# Engineering an antibody Fv against a DUF1643 domain-containing protein from Photobacterium lipolyticum

Target sequence: MERLNYPAFVDSGNIKIETETVDEISFRYELSLPILNGSEKTALVIMMNPAEADNVRSDSTIDRVIRYFEKNEMAFGRVVIGNLYPIYEQNSANLQQHKEQLSKNLKHLEKLIKAIDHIYLGWGKPEKTNTEKLISLEYHETALKVIDLAIDSGKTCCVRGIRDELYPMHLGRMGYKERMVECDLLGLKRKLEIKIELSNKS

Starting Fv, numbered sequentially along each chain: VH: QVQLQESGAEVMKPGASVKISCKATGYTISEYYTEWMKQRPGGGLEYIGEIRISLGYIYYNEKFKGKATFTADTSSNTAYMQLSSLTSEDSAVYYCARSDSPAGYWGQGTTLTVSS VL: DIELTQSPATLSVTPGDSVSLSCRASQSVLDNLHWYQQKSHEPPRLLIKYIDMLESGIPSRFSGSGSGTDFTLSINSVETEDFGMYFCGQALEPPSTFGGGTKLEIK

This is the structural model for those sequences.
């Protein structure tokens, strides 16, 4: 199996990763990628869940994201990747069996959100192989919890855009010259609350 | 070396189904989007849709819903497109491509001829 | 669907000429505009991605420009291997779409 190498502008010797393995299932809470010749600024990028990337090899989504931020006018010196869900995609069907790791992930995200000023949301719409799995994992509630963490921490967030008024657009295929825009966190929170309430009236 | 090898040309009768394969070499097919395109004689390219197994993601262009079905086999590193209920309108060259947004590596193409 | 309109349909030129090919989008595609070359009986070949990013192995005589809805592929000093079809494409919003093409032919 071949994976993407990190670009030369990533300081591969100083990549930081926070992982846990439970019952042979791997969880990634954080992937921190230093950019050579970048500024002192750090970007936090919150996506859906890890695909393949670790401290040795990248994947096509992380490759796009890191190249975007390397070209960004803020000249970030580090990009930190967090996720709504810490489980690697190949194991996503097991999310409900690992509620402890889901809670641990949210606690870790709170730490990251409090520590980092430049926050980008890009977890996308849950229409992948099994949207029903994500709904049963309370995707909208998980997203709302992360939005609340940002609001409660006094942070602003940027997005590529919002799909269907609910979903920060996924970043894995964004253009390198796209401008991120400030997210209306209170508006998004309101929309998520309505969606959750309608789902509960089934 | 990144390469995509498609299955060979097909001649089919109306109403039949065909399955076109796209074998990837030099990379792991599940880690990338595989796009499918149709090109009729005279040149226009049409996007049929795409699949990425690592994300559990499949997208079909509305024009091809019900016509095309995508699958992939990670053990053989091969993506597949099945076309059902064939008509003469399905006669075309079909390409698979690895997409790094945009499609950067293309298969050689599979010529499909549907005739009675 | 985002429609891409290419012009002219055909360009007849002599090797050594410099040319520009136009692609116009029905709505903004931001920087999501790419250029492909296709020779007879071959698959398309990506030349330029995201307006002006030249792919590895593509000669520097190719360049791209534009923004939003209006894009140009330029070939400085056309060589004999450059003759063929040229397509623009976008993948900003599903479905991805392609222009109708410009044929570059020898005169």
């Amino acid at each position: 199996m071949e994976r993407l190498n990190y670009p030369a502008f990533v300081d591969s010797g100083n990549i930081k990763i926070e992982t846990e393995t439970v019952d042979e299932i791997s969880f990634r809470y954080e992937l921190s990628l230093p950019i050579l010749n970048g500024s002192e600024k750090t970007a936090l990028v919150i996506m859906m869940n890890p695909a393949e990337a670790d401290n040795v090899r990248s994947d096509s989504t992380i490759d796009r994201v890191i190249r975007y931020f390397e070209k960004n006018e803020m000249a970030f010196g580090r990009v930190v990747i967090g996720n709504l869900y810490p489980i690697y995609e190949q194991n996503s069907a097991n999310l409900q069996q690992h509620k402890e790791q889901l809670s641990k992930n949210l606690k870790h995200l709170e730490k990251l959100i409090k520590a980092i000023d430049h926050i980008y949301l890009g977890w996308g719409k849950p229409e992948k192989t099994n949207t029903e799995k994500l709904i049963s994992l309370e995707y909208h509630e998980t997203a709302l919890k992360v939005i609340d963490l940002a609001i409660d921490s006094g942070k602003t967030c940027c997005v590529r855009g919002i799909r269907d008024e609910l979903y920060p657009m996924h970043l894995g295929r964004m253009g390198y010259k796209e401008r991120m825009v400030e997210c209306d966190l209170l508006g998004l929170k309101r929309k998520l609350e309505i969606k959750i309430e309608l789902s509960n009236k089934s | 070396q990144v390469q995509l090898q498609e299955s060979g040309a097909e001649v089919m009768k109306p109403g039949a189904s065909v399955k076109i394969s796209c074998k990837a070499t030099g990379y792991t097919i599940s880690e990338y989007y595989t796009e499918w395109m149709k090109q009729r004689p005279g040149g226009g390219l049409e996007y049929i849709g795409e699949i990425r197994i690592s994300l559990g993601y499949i997208y079909y262009n509305e024009k091809f819903k019900g016509k095309a079905t995508f699958t992939a086999d990670t053990s053989s590193n091969t993506a597949y497109m099945q076309l059902s209920s064939l008509t003469s309108e399905d006669s075309a060259v079909y390409y698979c491509a690895r997409s790094d947004s945009p499609a950067g590596y293309w298969g050689q193409g599979t010529t499909l001829t549907v005739s009675s | 669907d985002i429609e891409l309109t290419q012009s002219p349909a055909t360009l007849s030129v002599t090797p050594g000429d410099s040319v520009s090919l136009s692609c116009r989008a029905s709505q903004s595609v931001l920087d999501n505009l790419h250029w492909y070359q296709q020779k007879s009986h071959e698959p398309p070949r990506l030349l330029i991605k995201y307006i002006d990013m030249l792919e590895s192995g593509i000669p520097s005589r190719f360049s791209g420009s534009g923004s939003g809805t209006d894009f140009t592929l330029s070939i400085n000093s056309v060589e004999t291997e450059d003759f063929g079809m040229y397509f623009c494409g976008q993948a900003l919003e599903p479905p991805s779409t392609f222009g109708g093409g410009t044929k570059l032919e020898i005169k």

Every structure and effect reported here came from computational prediction rather than measurement.

## Heavy-chain Glu50 to Arg and Arg52 to Ser

With these changes, the binder was predicted to bind far less strongly. In the starting template, these CDR-H2 residues had formed a salt bridge from Glu50 to the target's Arg173 and hydrogen bonds from Arg52 to its Ser60 and Thr61. The mutant could not be placed reliably on the target. Charge repulsion at position 50 and lost reach at 52 were both plausible causes, and the starting design remained the template.

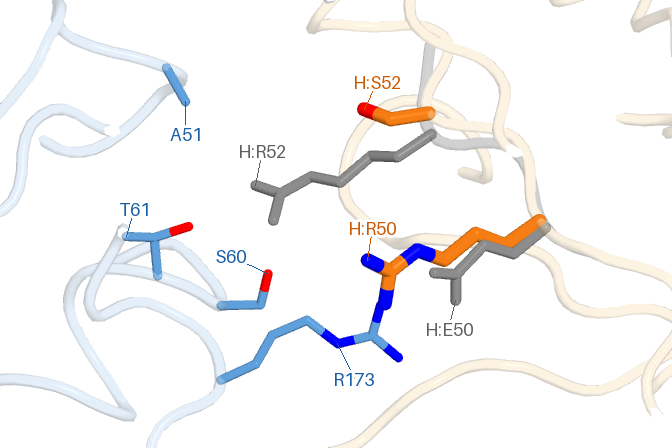
Heavy-chain Glu50 to Arg and Arg52 to Ser, laid onto the template's pose near target Ser60, Thr61 and Arg173, with old side chains gray, new ones orange and target residues blue. These views use one predicted model apiece and draw its polar contacts as dashes; only those that persist from model to model count as bonds in the text.

## Heavy-chain Tyr33 to Trp and Ser101 to Val

This pair badly hurt predicted binding and was dropped. Tyr33 in CDR-H1 and Ser101 in CDR-H3 had both rested against the target's Arg173, and Ser101 had a backbone-mediated hydrogen bond to its Arg64. No dependable pose emerged, perhaps because larger side chains crowded Arg173.

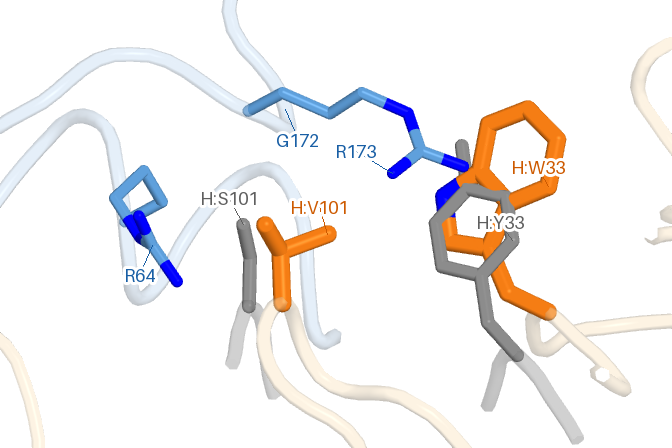
Heavy-chain Tyr33 to Trp and Ser101 to Val, with target Arg64 and Arg173.

## Heavy-chain Tyr33 to Trp and Ser101 to Leu

After these changes, the binder was expected to bind much more loosely, and its placement was uncertain. Leucine branches farther from the backbone than valine, yet it offered no rescue beside the target's Arg173. Because both mutants carried Trp33, the fault could have lain at either position. The template stood.

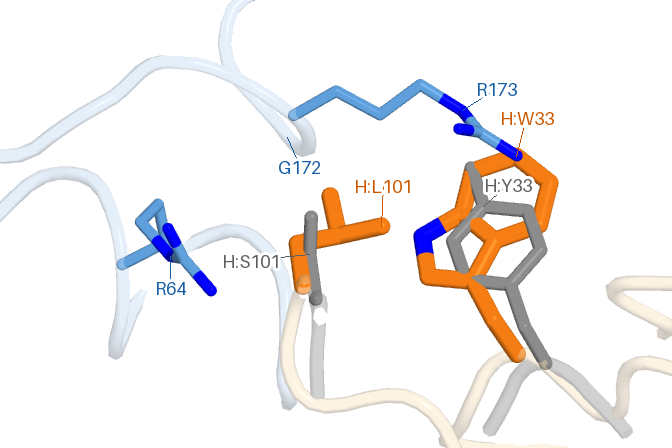
Heavy-chain Tyr33 to Trp and Ser101 to Leu, with target Arg64 and Arg173.

## Heavy-chain Tyr33 to Met and Glu50 to Asp

The model estimated that these changes greatly diminished binding, and neither was kept. Both original residues had engaged the target's Arg173. Methionine lacks a flat ring to lay against an arginine, while aspartate keeps the charge but is one carbon shorter. Either might have loosened that hold, though the pose was too uncertain to tell.

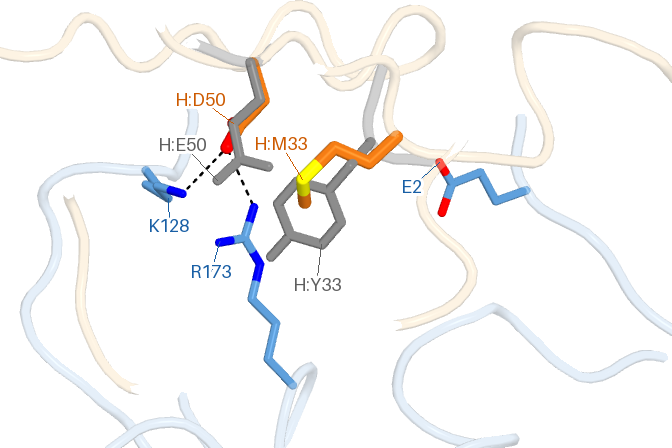
Heavy-chain Tyr33 to Met and Glu50 to Asp, with target Lys128 and Arg173.

## Heavy-chain Ser101 to Thr and light-chain Tyr50 to Arg

So changed, the binder was expected to bind far less strongly, and it was set aside. Tyr50 in CDR-L2 had hydrogen-bonded to the target's Arg64 and packed against Arg64, Gly175 and Tyr176. The mutant had no convincing pose. Arginine may have repelled Arg64, or threonine's extra methyl group may have crowded Arg173.

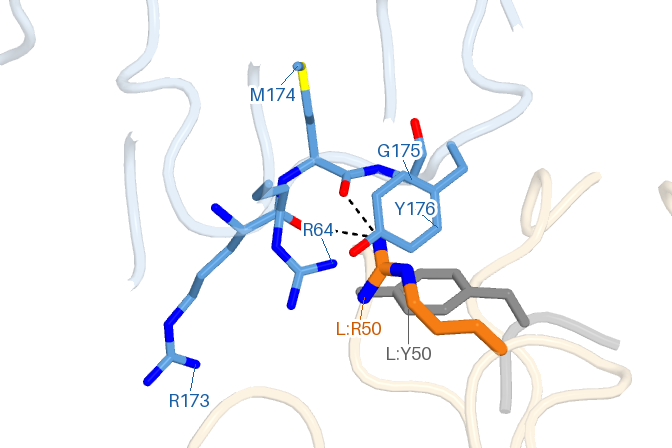
Light-chain Tyr50 to Arg, with target Arg64, Gly175 and Tyr176.

## Heavy-chain Tyr33 to Ile and Tyr57 to Phe

These changes sharply hurt modelled binding, left the pose unresolved and were discarded. Tyr57 in CDR-H2 had only grazed the target's Lys128 and Thr129, and phenylalanine removed just its hydroxyl. Losing the Tyr33 ring from the target's Arg173 seemed the likelier cause, although it was not tested alone.

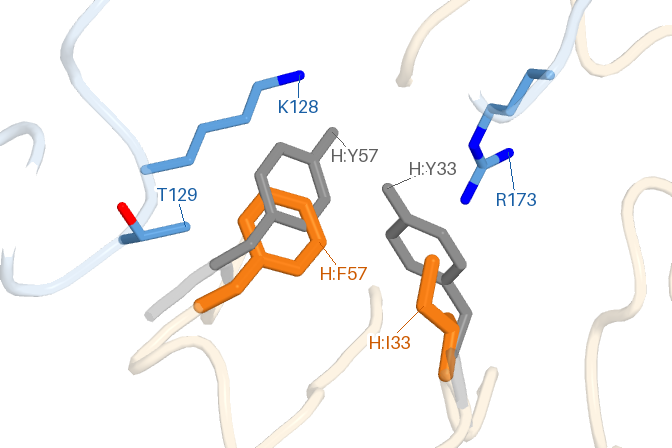
Heavy-chain Tyr33 to Ile and Tyr57 to Phe, with target Lys128, Thr129 and Arg173.

## Light-chain Leu30 to Phe and Tyr50 to Asp

After this pair of changes, the binder was predicted to bind more loosely, so the template was retained. Leu30 in CDR-L1 had leaned on the target's Glu178. Aspartate at 50 suited the target's Arg64 in charge but could hardly replace a ring spanning Gly175 and Tyr176. Without a trustworthy pose, that explanation remained tentative.

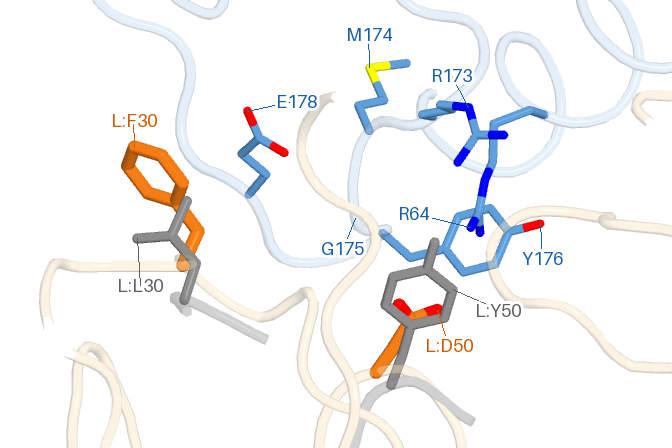
Light-chain Leu30 to Phe and Tyr50 to Asp, with target Arg64, Gly175, Tyr176 and Glu178.

## Heavy-chain Ile53 to Pro and light-chain Ala91 to Ser

The model estimated that these changes boosted binding, and this mutant became the template. Neither position, in CDR-H2 and CDR-L3 respectively, touched the target consistently before or after. Elsewhere, heavy-chain Leu55 gained packing against the target's Ala51, and light-chain Asn32 gained a hydrogen bond to its Glu178. Proline restricts a backbone and serine adds a hydroxyl, so either may have helped indirectly by positioning the loops.

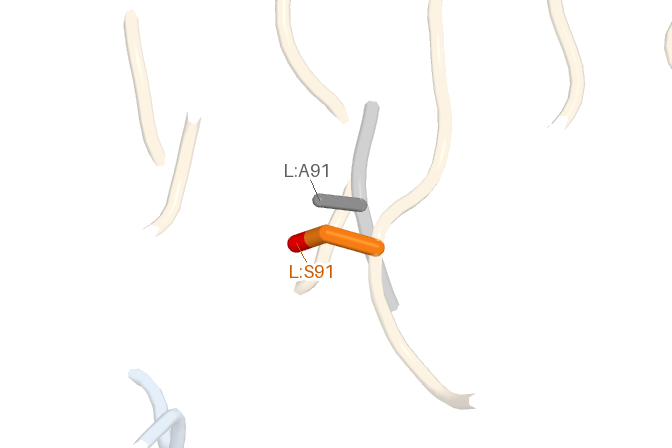
Light-chain Ala91 to Ser, with no target residue near enough to be drawn.

## Light-chain Leu30 to Asp and Pro94 to Glu

This mutant was predicted to bind far less strongly than the new template and was not kept. Leu30 had packed against the target's Glu178, while Pro94 in CDR-L3 had brushed its Lys128. No reliable pose was found. Aspartate may have repelled Glu178, and removing proline may have loosened the loop.

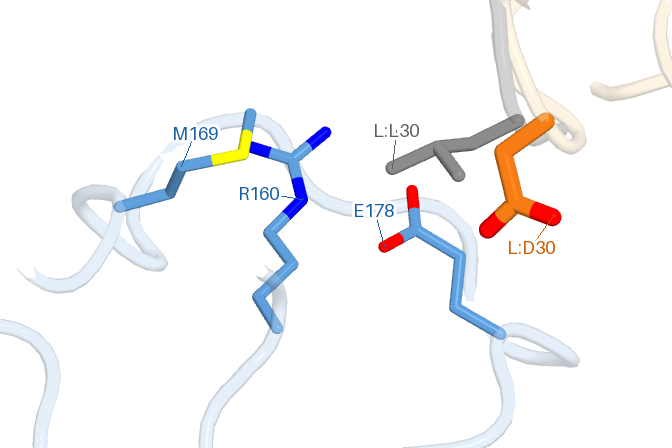
Light-chain Leu30 to Asp, laid onto the template's pose near target Arg160, Met169 and Glu178.

## Light-chain Asn32 to His and Pro94 to Leu

These changes greatly hurt predicted binding and were rejected. Asn32 in CDR-L1 had hydrogen-bonded to the target's Arg160 and Glu178, a role suited to an amide that both accepts and donates. Histidine's ring may not have matched that geometry. However, the pose was unresolved, and losing Pro94 again offered a competing explanation.

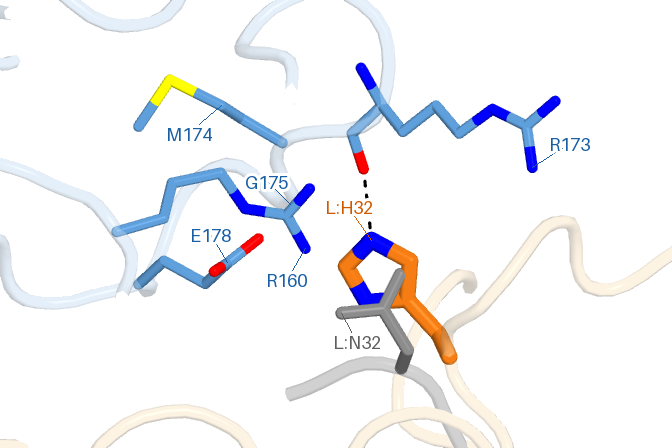
Light-chain Asn32 to His, with target Arg160 and Glu178.

## Heavy-chain Tyr33 to Val and Leu55 to Phe

After these changes, the binder was expected to bind much more loosely, and the template stayed. Val33 lost steady contact with the target's Arg173, presumably being too short. In CDR-H2, Phe55 still packed against the target's Ala51 and Glu89 but lost leucine's contact with Thr129 and the backbone hydrogen bond to Asn130. The pose shifted, and heavy-chain Asn77 left the target's Met1.

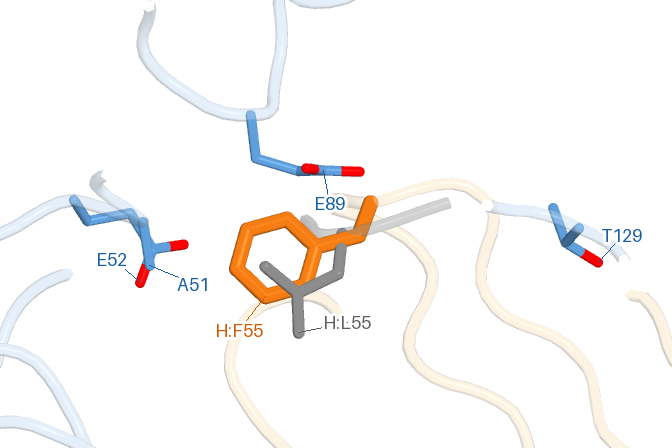
Heavy-chain Leu55 to Phe, with target Ala51, Glu89 and Thr129.

## Heavy-chain Leu55 to Glu and light-chain Leu30 to Met

The model estimated that this pair left binding about unchanged, so it was not adopted. Met30, flexible and nonpolar, preserved the packing on the target's Glu178. Glu55 traded leucine's contacts for a hydrogen bond to the target's Thr61, and heavy-chain Tyr57 gained packing on its Glu127. Meanwhile, heavy-chain Arg52 and Ser54 lost their bonds to the target's Glu52, and Asn77 left its Met1. Gains and losses apparently cancelled.

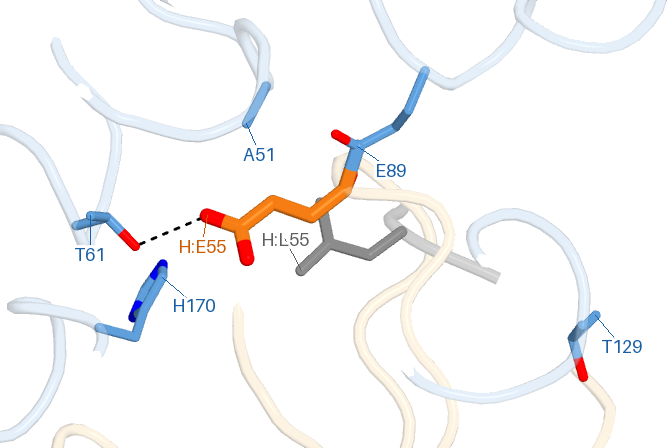
Heavy-chain Leu55 to Glu, with target Ala51, Thr61, Glu89 and Thr129.

## Heavy-chain Tyr32 to Phe and Glu50 to Pro

With these changes, the binder was expected to bind far less strongly, and neither was carried forward. Tyr32 in CDR-H1 had lain only lightly against the target's Leu4, whereas Glu50 had supplied a salt bridge to its Arg173. Proline removed that charge and could have distorted the backbone, making it the stronger suspect for the lack of a credible pose.

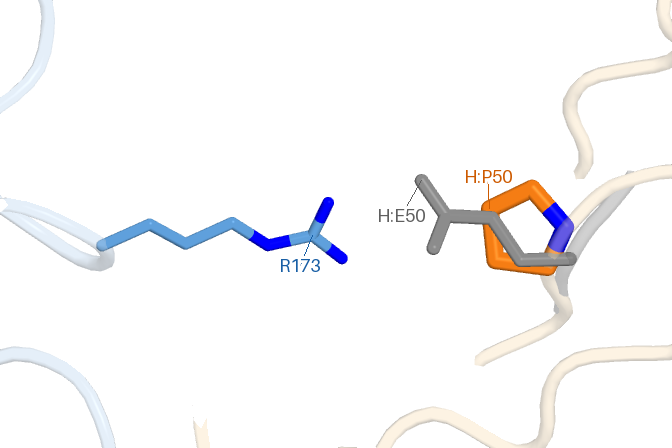
Heavy-chain Glu50 to Pro, laid onto the template's pose beside target Arg173.

## Heavy-chain Leu55 to Lys and Ser101 to Gly

This pair helped predicted binding, and the mutant became the template. Lys55 kept only the packing against the target's Glu89; their charges were complementary, but no salt bridge appeared. Gly101 gave up serine's hydrogen bond to the target's Arg64 and only skimmed Arg173. In return, heavy-chain Asp100 gained a salt bridge to Arg64, and Tyr57 packed against the target's Glu127. Glycine's flexibility may have let its neighbour reach Arg64, but neither change could be credited alone.

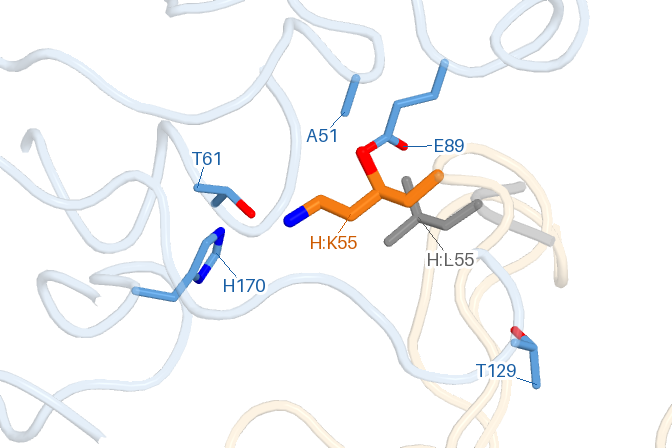
Heavy-chain Leu55 to Lys, with target Ala51, Thr61, Glu89 and Thr129.

## Heavy-chain Tyr27 to Asn and light-chain Met53 to Ile

After these changes, the binder was predicted to bind much as before, and the template was kept. Asn27 in CDR-H1 lost a faint contact with the target's Met1, and the shorter Ile53 in CDR-L2 lost methionine's packing on its Tyr176. The heavy chain also lost the Glu31 salt bridge to the target's Arg57 and the Arg52 and Ser54 bonds to its Glu52. The contacts did not explain why this cost so little.

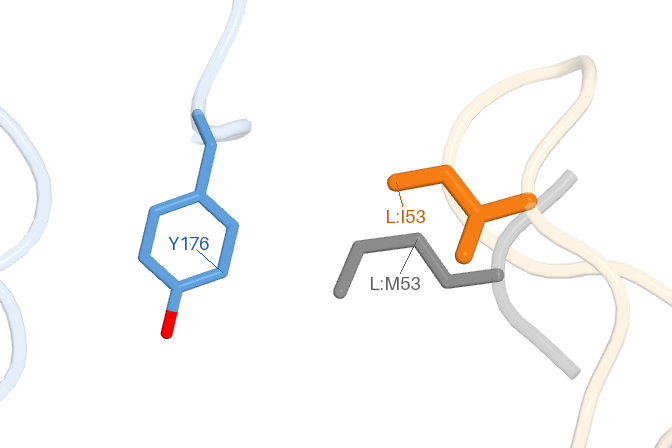
Light-chain Met53 to Ile, with target Tyr176.

## Heavy-chain Arg98 to Gln and light-chain Asp31 to Lys

The model estimated that these changes made little difference to binding, and they were not retained. Position 98 in CDR-H3 had no stable target contact either way. Asp31 in CDR-L1 had packed against the target's Glu178 and hydrogen-bonded to its backbone. Lysine might have paired with that acid, but it rested on the target's Val181 in a different pose, so the similar outcome did not show the residues to be interchangeable.

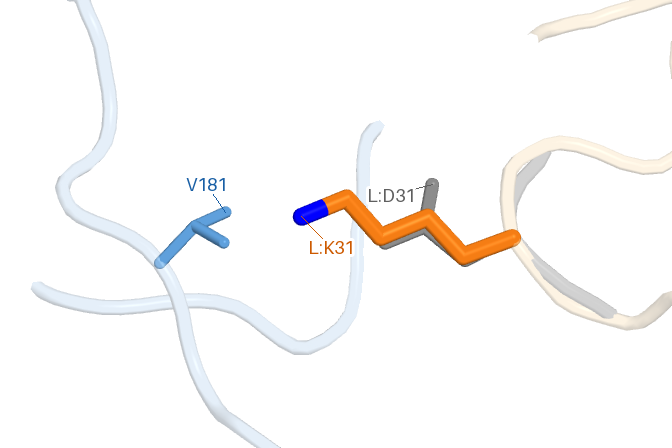
Light-chain Asp31 to Lys, with the template laid onto the new pose near target Val181.

## Heavy-chain Tyr33 to Lys and light-chain Tyr50 to Leu

This mutant was predicted to bind less strongly, leaving the template in place. Tyr33 had packed against the target's Arg173. Tyr50 had hydrogen-bonded to the target's Arg64 and Arg173 backbone while covering Met174 through Tyr176. In a changed pose, Lys33 only grazed the target's Lys177, and Leu50 lay against its Met169 and Glu178. Removing both rings probably cost the binder its original seating.

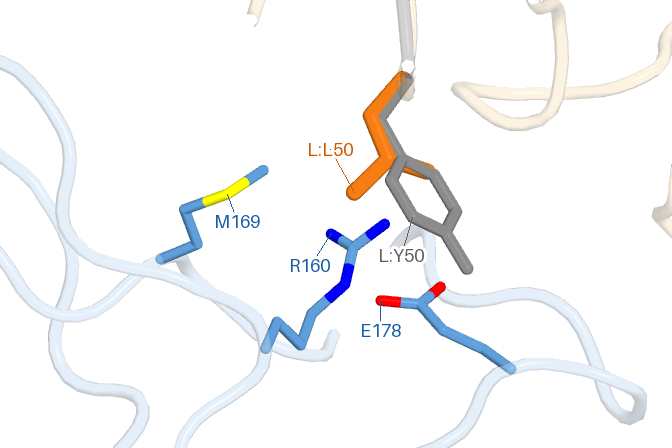
Light-chain Tyr50 to Leu, with the template laid onto the new pose near target Arg160, Met169 and Glu178.

## The resulting design

The best design combined heavy-chain Ile53 to Pro, Leu55 to Lys and Ser101 to Gly with light-chain Ala91 to Ser. It was predicted to bind far better than the starting Fv, with moderate confidence in the interface.

Final sequence: VH: QVQLQESGAEVMKPGASVKISCKATGYTISEYYTEWMKQRPGGGLEYIGEIRPSKGYIYYNEKFKGKATFTADTSSNTAYMQLSSLTSEDSAVYYCARSDGPAGYWGQGTTLTVSS VL: DIELTQSPATLSVTPGDSVSLSCRASQSVLDNLHWYQQKSHEPPRLLIKYIDMLESGIPSRFSGSGSGTDFTLSINSVETEDFGMYFCGQSLEPPSTFGGGTKLEIK

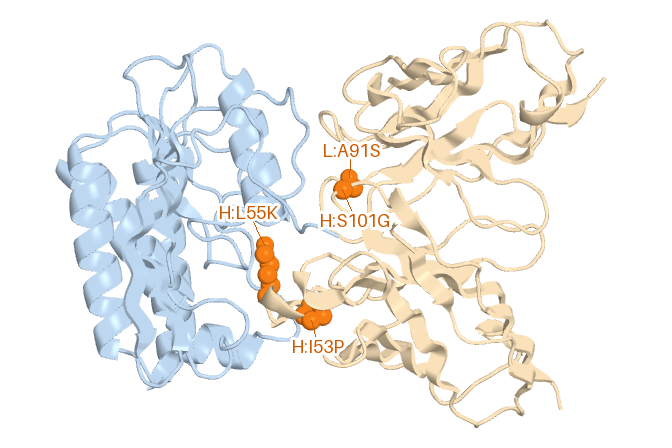
The final complex, with the target pale blue, the binder pale orange and side chains differing from the start as orange spheres.

## What this target wanted from a binder

The predictions favored an aromatic ring and acidic partners around the target's Arg173, supplied by heavy-chain Tyr33, Glu35 and Glu50. They also favored light-chain Tyr50, whose ring and hydroxyl joined the target's Arg64 to its 173–176 loop. Every mutant replacing Tyr33 or either residue 50 fared worse, although all changes came in pairs and Glu35 was never varied.

Beside this core, the favored design had glycine at heavy-chain 101, an acid at 100 for the target's Arg64, and a light-chain amide at 32 bridging its Arg160 and Glu178. Light-chain Asp52 and Glu93 met the target's Lys177 and Arg163. Heavy-chain 55 accepted either charge, with lysine in the best design, and light-chain 30 tolerated leucine or methionine. Loop positions without direct contacts also proved worth varying.

The predictions argued against side chains larger than serine at heavy-chain 101, positive charges facing the target's Arg173 or Arg64, and an acid at light-chain 30 beside its Glu178. More tentatively, they favored keeping light-chain Pro94.